Minibinder variants against cytidine deaminase

The target is cytidine deaminase, the zinc enzyme that converts cytidine to uridine. The site on it consists of several loops and two short stretches of helix.

Target sequence: MKDQLIQEAIEARKQAYVPYSGFQVGAAVLTGGKVYRGCNVENASYGLTNCAERTAIFKAVSEGEGGHKLEAIAIVADTEGPVSPCGACRQVIAEFSDRNTKIYLTNLHGNTEEWTIDRLLPGAFQADDMEKK

Starting binder, 93 residues: SRRELQLLFTMLMRLRNVAARYYPHDLLLEFEAVQDELMDRFLAGELSAREVARELLRVSDEHAARGEVTTEKPEEFRRVYDRVRAEFERAAQ

Backbone model:
């Protein structure tokens, strides 16, 4: 499933809307037993640019998967090392992740790292403690 | 213009990619917020492309000083940052 999900992210990357930077990113999420693709979508107002990761997650939620945690997410770009998510994307990934969620960060050359949400955003699950008080 | 926006986007993307690799999360979020604000001021006509490029480098340098002292790989970070910064110093003039 890891290699399939990464391939889905690679295909998603091809659809990126990047008229300003040319930097294409692809993502694929596995949630609710289904795969959802996303690519980055740039906006002239940089802060309105939507990353590939968020595109994939928001698509999955809008298709009814918002009650599920991500089983896995793969993110790919044409970088020398594995691509690193931006800060905003780390927060969104954390919202839909648990300890079992697998995060695959990769480039187009087979340089892949597997992360957990604790590594991506240390302390992400401290919010569960807040629900107690 | 569109060409100026493409230059600034590229500059910002490259600096942000370095930041994403080396900075702790809170510093990364802070850096991203400042960059977004500067780009919005360019779009609003409040700053020229040259002014935004100069300010992006200035703010980037301030965050890089904090990133260097907090990153796990300070020597690698310095080499990468200096190389990326140098590519855009000419563009900011």
């Amino acid at each position: 499933m890891k290699d399939q999900l990464i391939q889905e992210a690679i295909e998603a990357r091809k659809q990126a809307y990047v008229p300003y930077s040319g930097f294409q990113v692809g993502a694929a999420v596995l949630t609710g037993g289904k795969v959802y693709r996303g690519c980055n979508v740039e906006n002239a107002s940089y802060g309105l640019t939507n990353c590939a990761e968020r595109t994939a997650i928001f698509k999955a939620v809008s298709e009814g998967e918002g009650g599920h945690k991500l089983e896995a997410i793969a993110i790919v770009a044409d970088t020398e090392g594995p691509v690193s998510p931006c800060g905003a994307c780390r927060q969104v990934i954390a919202e839909f992740s648990d300890r079992n969620t697998k995060i695959y960060l990769t480039n187009l050359h087979g340089n892949t790292e597997e992360w957990t949400i604790d590594r991506l955003l240390p302390g992400a699950f401290q919010a569960d403690d807040m629900e107690k008080k | 213009s569109r060409r100026e926006l493409q230059l600034l986007f590229t500059m910002l993307m490259r600096l942000r990619n370095v930041a994403a690799r080396y900075y702790p999360h809170d510093l990364l979020l802070e850096f991203e917020a400042v960059q977004d604000e500067l780009m919005d001021r360019f779009l609003a006509g409040e700053l020229s492309a040259r002014e935004v490029a100069r300010e992006l480098l200035r703010v980037s340098d301030e965050h890089a000083a904090r990133g260097e002292v907090t990153t796990e790989k300070p020597e690698e970070f310095r080499r990468v940052y200096d190389r990326v910064r140098a590519e855009f110093e000419r563009a900011a003039q």

Every structure and every verdict on binding here comes from computation, and none from measurement.

One side of the site holds the target's aromatic Tyr20, Phe23 and Tyr46, and the binder's first helix lies across them. The other side runs from target Ser84 to Gln91 and meets mainly the binder's second helix, which also reaches back to target Ser45 and Tyr46. Each variant is made from the current lead, meaning the best design so far, and compared with it. The starting binder is the first lead.

1. The F9H/E32G mutant honestly looks like a wash in the prediction. Binder Phe9, on the first helix, lies against target Tyr20, Glu42, Asn43, Ala44 and Tyr46. Histidine keeps both tyrosine contacts and hydrogen bonds to the backbone of target Asn43 and Ala44. On the second helix, glycine gives up binder Glu32's contact with target Cys86 and its hydrogen bond to the Gly87 backbone. A gain may offset a loss, or both swaps may matter little. Neither is kept.

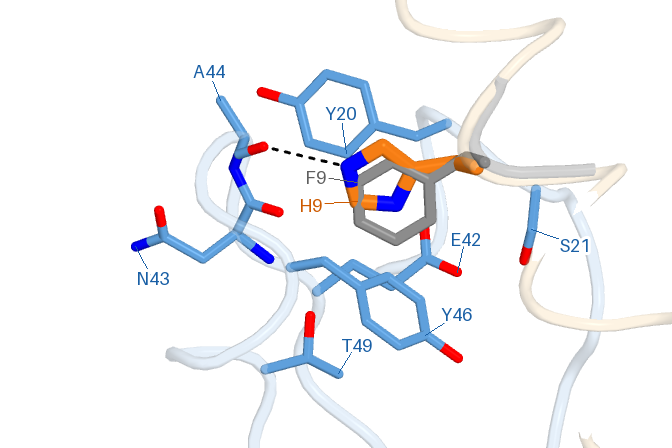
F9H near target Tyr20, Asn43, Ala44 and Tyr46, with the old side chain gray, the new one orange and the target's residues blue. In every panel, a dashed line is a polar contact in that particular model; only those that persist from model to model count as bonds in the text.

2. The R16Y variant, built from the current lead, is predicted to be the weaker binder. Binder Arg16 rests against target Tyr46, but with tyrosine there the model cannot place the binder reliably. A rigid ring may fit poorly where a flexible chain could bend aside. The lead stands.

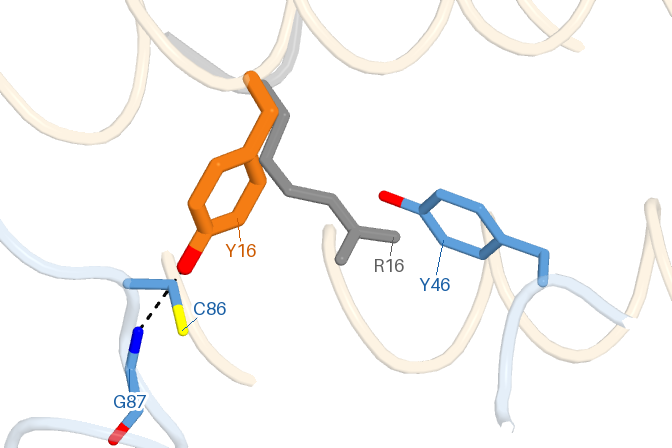
R16Y beside target Tyr46, Cys86 and Gly87.

3. Binding is computed for L5Y/E32I, and the pair hurts it badly. In the lead, binder Leu5 sits near the start of the first helix against target Tyr20 and Ala44, while binder Glu32 bonds to the target backbone. The variant has no dependable bound structure. Tyrosine may crowd the loop, and an isoleucine side chain cannot hydrogen bond, but the two effects cannot be separated. Both swaps are dropped.

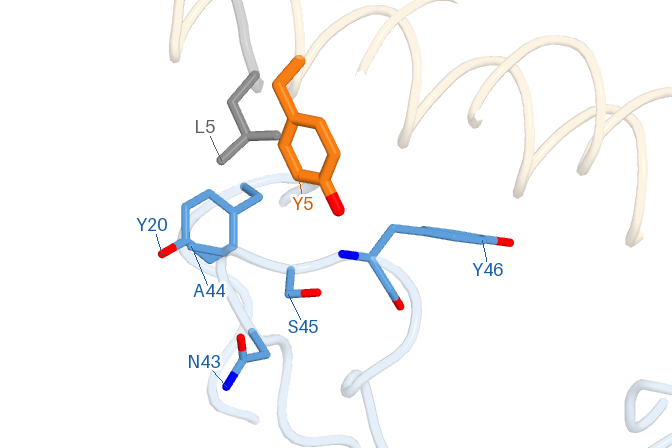
L5Y with target Tyr20 and the stretch from Asn43 to Tyr46.

4. With T10W/E32Y, the binder is expected to bind the target less readily. Binder Thr10 only grazes target Tyr20 and Ser21, whereas binder Glu32 lies against target Cys86 and Gly87. Both swaps bring large rings toward the target, so crowding is plausible, although the modelled complex is too uncertain to show it. The lead is unchanged.

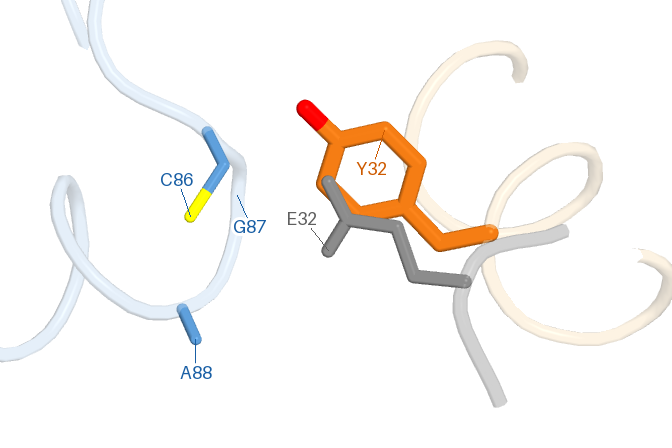
E32Y facing target Cys86, Gly87 and Ala88.

5. The D36P swap seems to help predicted binding a great deal. Binder Asp36, on the second helix, hardly reaches target Tyr46, while proline settles against both Tyr46 and Gly47. Nearby, binder Gln35 now meets target Tyr46, and binder Glu32 adds a hydrogen bond to the backbone of target Ala88. A compact nonpolar ring probably suits this aromatic patch better than a charge does. Proline usually disrupts helices, and here a local bend might bring its neighbors closer to the target. This variant becomes the current lead.

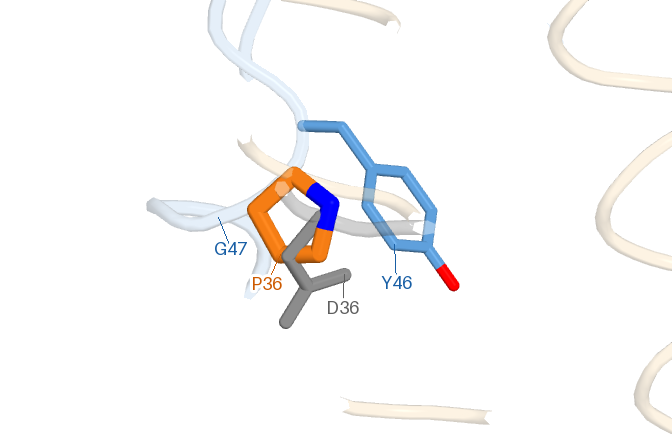
D36P next to target Tyr46 and Gly47.

6. There is reason to expect that A20G makes binding weaker. Binder Ala20, late in the first helix, touches target Ser84 and hydrogen bonds through its backbone to target Arg90. Glycine keeps the bond but loses the Ser84 contact. Elsewhere, binder Leu28 gains target Arg90, but binder Met13, His25 and Leu43 lose packing against target Phe23, Gln91 and Ala44, respectively. A more flexible helix may seat less well. Alanine stays.

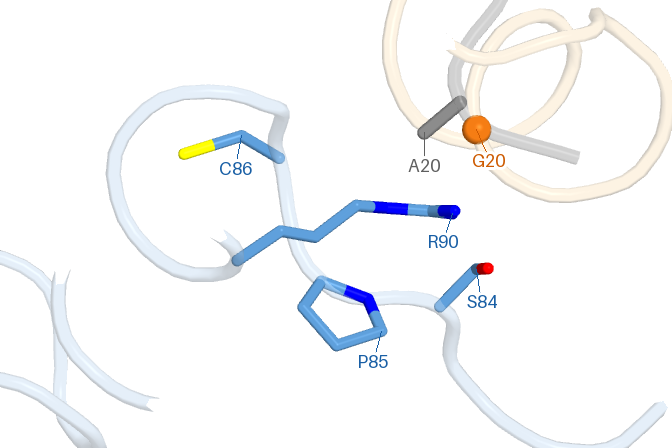
A20G near target Ser84, Pro85, Cys86 and Arg90.

7. Honestly, the Q35W mutant looks no better or worse in the model. Binder Gln35 leans on target Tyr46, and tryptophan does the same. The larger ring finds no new partner, which may be why it adds nothing. The lead keeps glutamine.

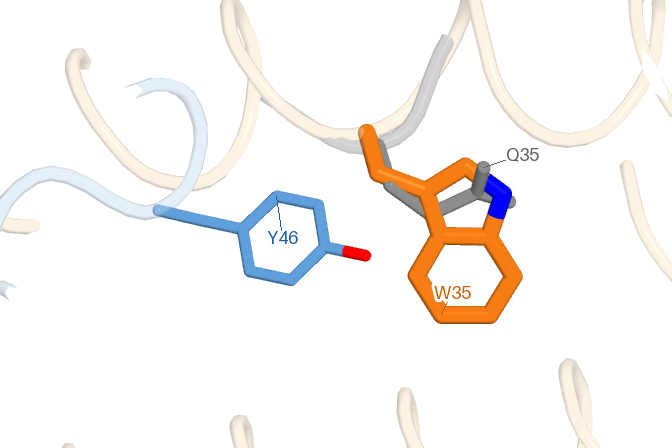
Q35W alongside target Tyr46.

8. Built from the current lead, the N17Q variant is predicted to bind neither more strongly nor more weakly. Binder Asn17, on the first helix, contacts target Phe23, as does the glutamine replacing it. The two amides differ by a single methylene and appear interchangeable here. The swap is not carried forward.

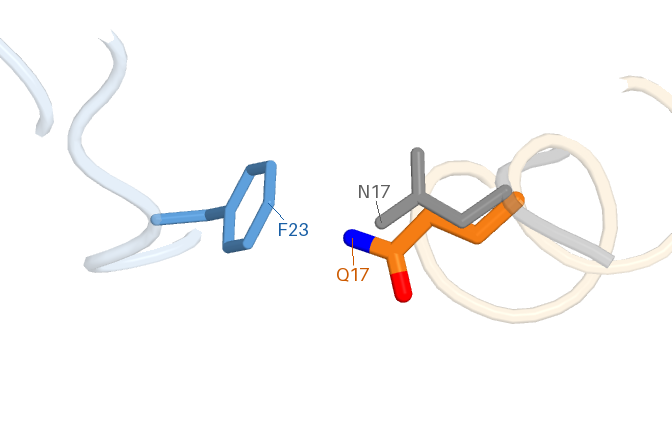
N17Q beside target Phe23.

9. Binding is modelled for R21Y/H25Y, and it suffers heavily. Binder Arg21 only brushes target Ser84. Binder His25, early in the second helix, nestles among target Gly87, Arg90, Gln91 and Leu121 and hydrogen bonds to Gln91. No reliable placement emerges for the variant. The histidine's close fit makes its replacement the likelier cause, though this pair alone cannot establish that. The lead holds.

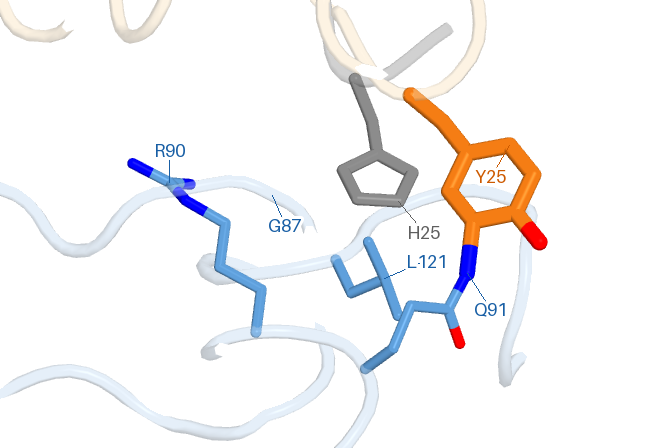
H25Y among target Gly87, Arg90, Gln91 and Leu121.

10. Carrying R16Q/N17Q, the binder is predicted to bind more readily. In the current lead, binder Arg16 presses on target Cys86, which glutamine only skims. Binder residue 17 stays against target Phe23, and binder Gln35 gains a hydrogen bond to target Tyr46. Since N17Q alone is neutral in the same lead, the gain probably comes from R16Q, by itself or in combination. Given the earlier loss with tyrosine, position 16 may prefer a smaller, uncharged side chain. Both swaps enter the lead.

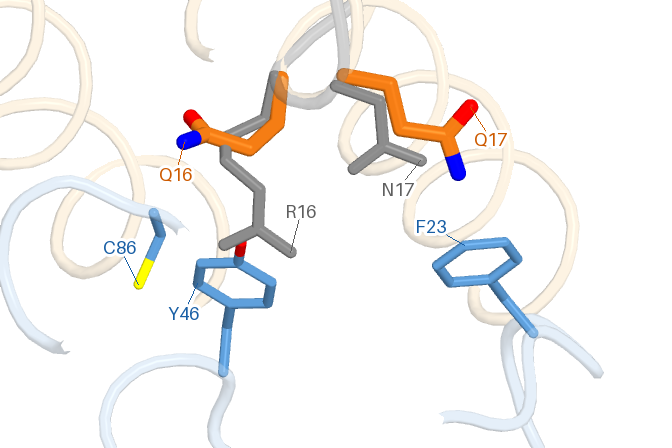
R16Q/N17Q with target Phe23, Tyr46 and Cys86.

11. The L12A/V69A change seems to help, going by the prediction. Alanine maintains binder Leu12's contact with target Tyr46 using less bulk. Binder position 69, on the third helix, has no lasting target contact as either valine or alanine. Binder Ala20 loses its contact with target Ser84, and binder Gln35 its bond to target Tyr46. These contacts do not explain the gain, and neither swap can be credited alone. The variant becomes the current lead.

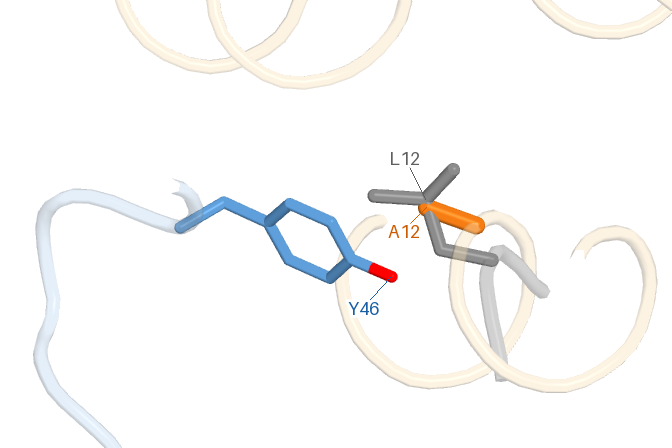
L12A next to target Tyr46.

12. There is reason to expect that H25Y makes binding far weaker. Binder His25 fits against target Gly87, Gln91 and Leu121, with a hydrogen bond to Gln91, and the tyrosine variant yields no trustworthy complex. This time the swap is isolated, so it is enough to cause the predicted loss. The longer ring probably overfills the space and cannot reproduce the bond. Histidine stays.

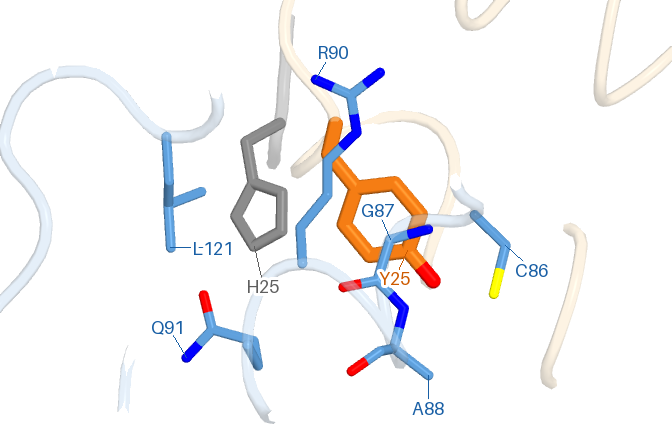
H25Y laid onto the earlier design's pose, near target Gly87, Arg90, Gln91 and Leu121.

13. The L28K mutant frankly looks like a large step backward in computed binding. Binder Leu28, on the second helix, covers target Gly87, where the lack of a side chain allows a close approach. With lysine, the binder's position becomes uncertain. The cost of burying a charge is a likely reason, perhaps compounded by repulsion from target Arg54 and Arg90. The swap is dropped.

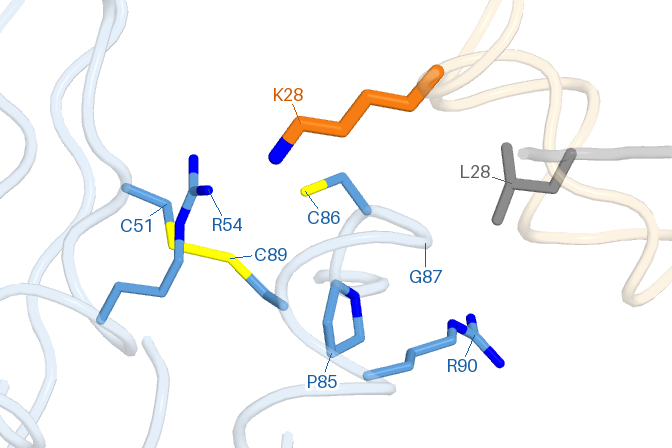
L28K laid onto the earlier design's pose, with target Arg54, Cys86, Gly87 and Arg90.

14. The Q6N/E32R variant, made from the current lead, is predicted to be much the weaker binder. Binder Gln6 lies on target Tyr20 and hydrogen bonds to the Pro19 backbone, while binder Glu32 bonds to the backbone of target Gly87 and Ala88. The variant's contacts cannot be read with confidence. Asparagine may be too short to reach, and arginine is bulky and cannot accept hydrogen bonds as a carboxylate does. Either could be responsible, and neither is kept.

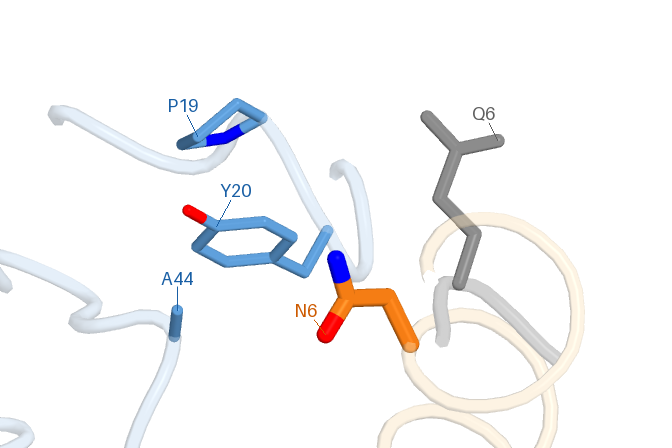
Q6N laid onto the earlier design's pose, beside target Pro19, Tyr20 and Ala44.

15. Binding is computed for Q6K/F9Y, which hurts it. Lysine at binder position 6 still meets target Tyr20 but loses the bond to Pro19. Tyrosine at binder position 9 keeps target Tyr20, Glu42 and Tyr46, loses Ser21, and trades packing on Thr49 for a hydrogen bond to it. The new bond may not repay the lost interactions, though each swap's share is unknown. The lead stands.

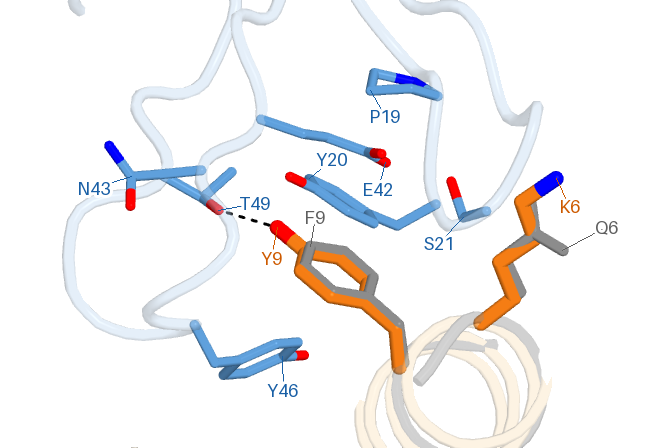
Q6K/F9Y among target Pro19, Tyr20, Glu42, Tyr46 and Thr49.

16. With R21E/L43D, the binder is expected to engage the target less readily. Binder position 21 stays at the fringe of target Ser84 with either charge. Binder Leu43, late in the second helix, rests on target Ser45, whereas aspartate scarcely reaches Ala44 and Ser45. Binder Gln16 also gains contact with target Cys86, and binder Met13 loses target Ser21. The lost leucine packing is a plausible cause, but it is not isolated. Both swaps are left out.

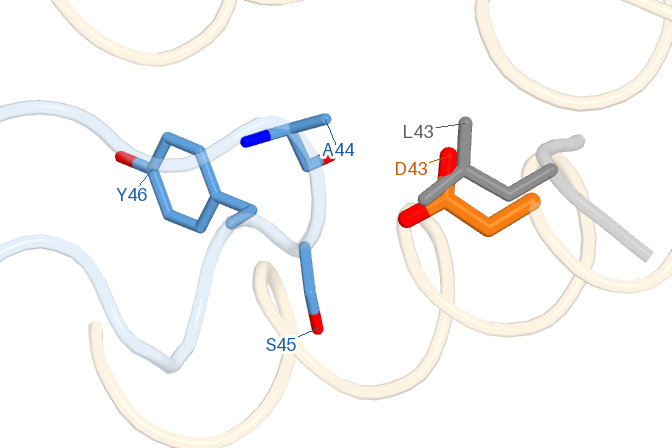
L43D near target Ala44, Ser45 and Tyr46.

The best design overall is variant 11, which carries L12A/R16Q/N17Q/D36P/V69A. It is predicted to bind far better than the start, and its interface is modelled with confidence.

Final sequence: SRRELQLLFTMAMRLQQVAARYYPHDLLLEFEAVQPELMDRFLAGELSAREVARELLRVSDEHAARGEATTEKPEEFRRVYDRVRAEFERAAQ

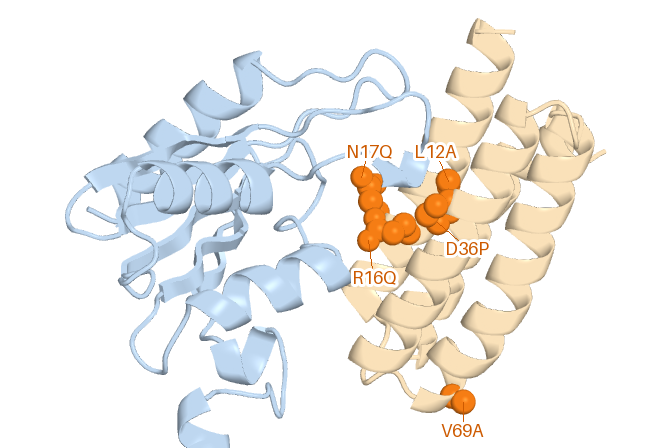
The whole final complex, with the target pale blue, the binder pale orange and the side chains that differ from the start as orange spheres.

On the target's aromatic side, the predictions favor close, mostly nonpolar packing. Binder Leu5, Phe9 and Met13 cover the patch formed by target Tyr20, Phe23 and Tyr46, and binder Gln6 bonds to the loop backbone. The clearest gain comes from proline at binder position 36, against target Gly47. Beside it, binder Met39 meets target Tyr46, while binder Asp40 bonds to target Ser45 and binder Leu43 rests on it. Glutamine is favored at binder position 16, either amide serves at 17, and the alanines at 12 and 69 are supported only as a pair.

Around target Gly87 to Gln91, the predictions favor a binder with histidine at 25, leucine at 28 and alanine over glycine at 20. Glutamate at 32 suits the target backbone, though it may be dispensable: a pair containing glycine there is neutral, while pairs containing isoleucine, tyrosine or arginine all lose. The firmest things to avoid are tyrosine at binder positions 16 and 25 and lysine at 28. Paired swaps also suggest caution about replacing binder Gln6, enlarging Leu5 or putting a charge in place of Leu43.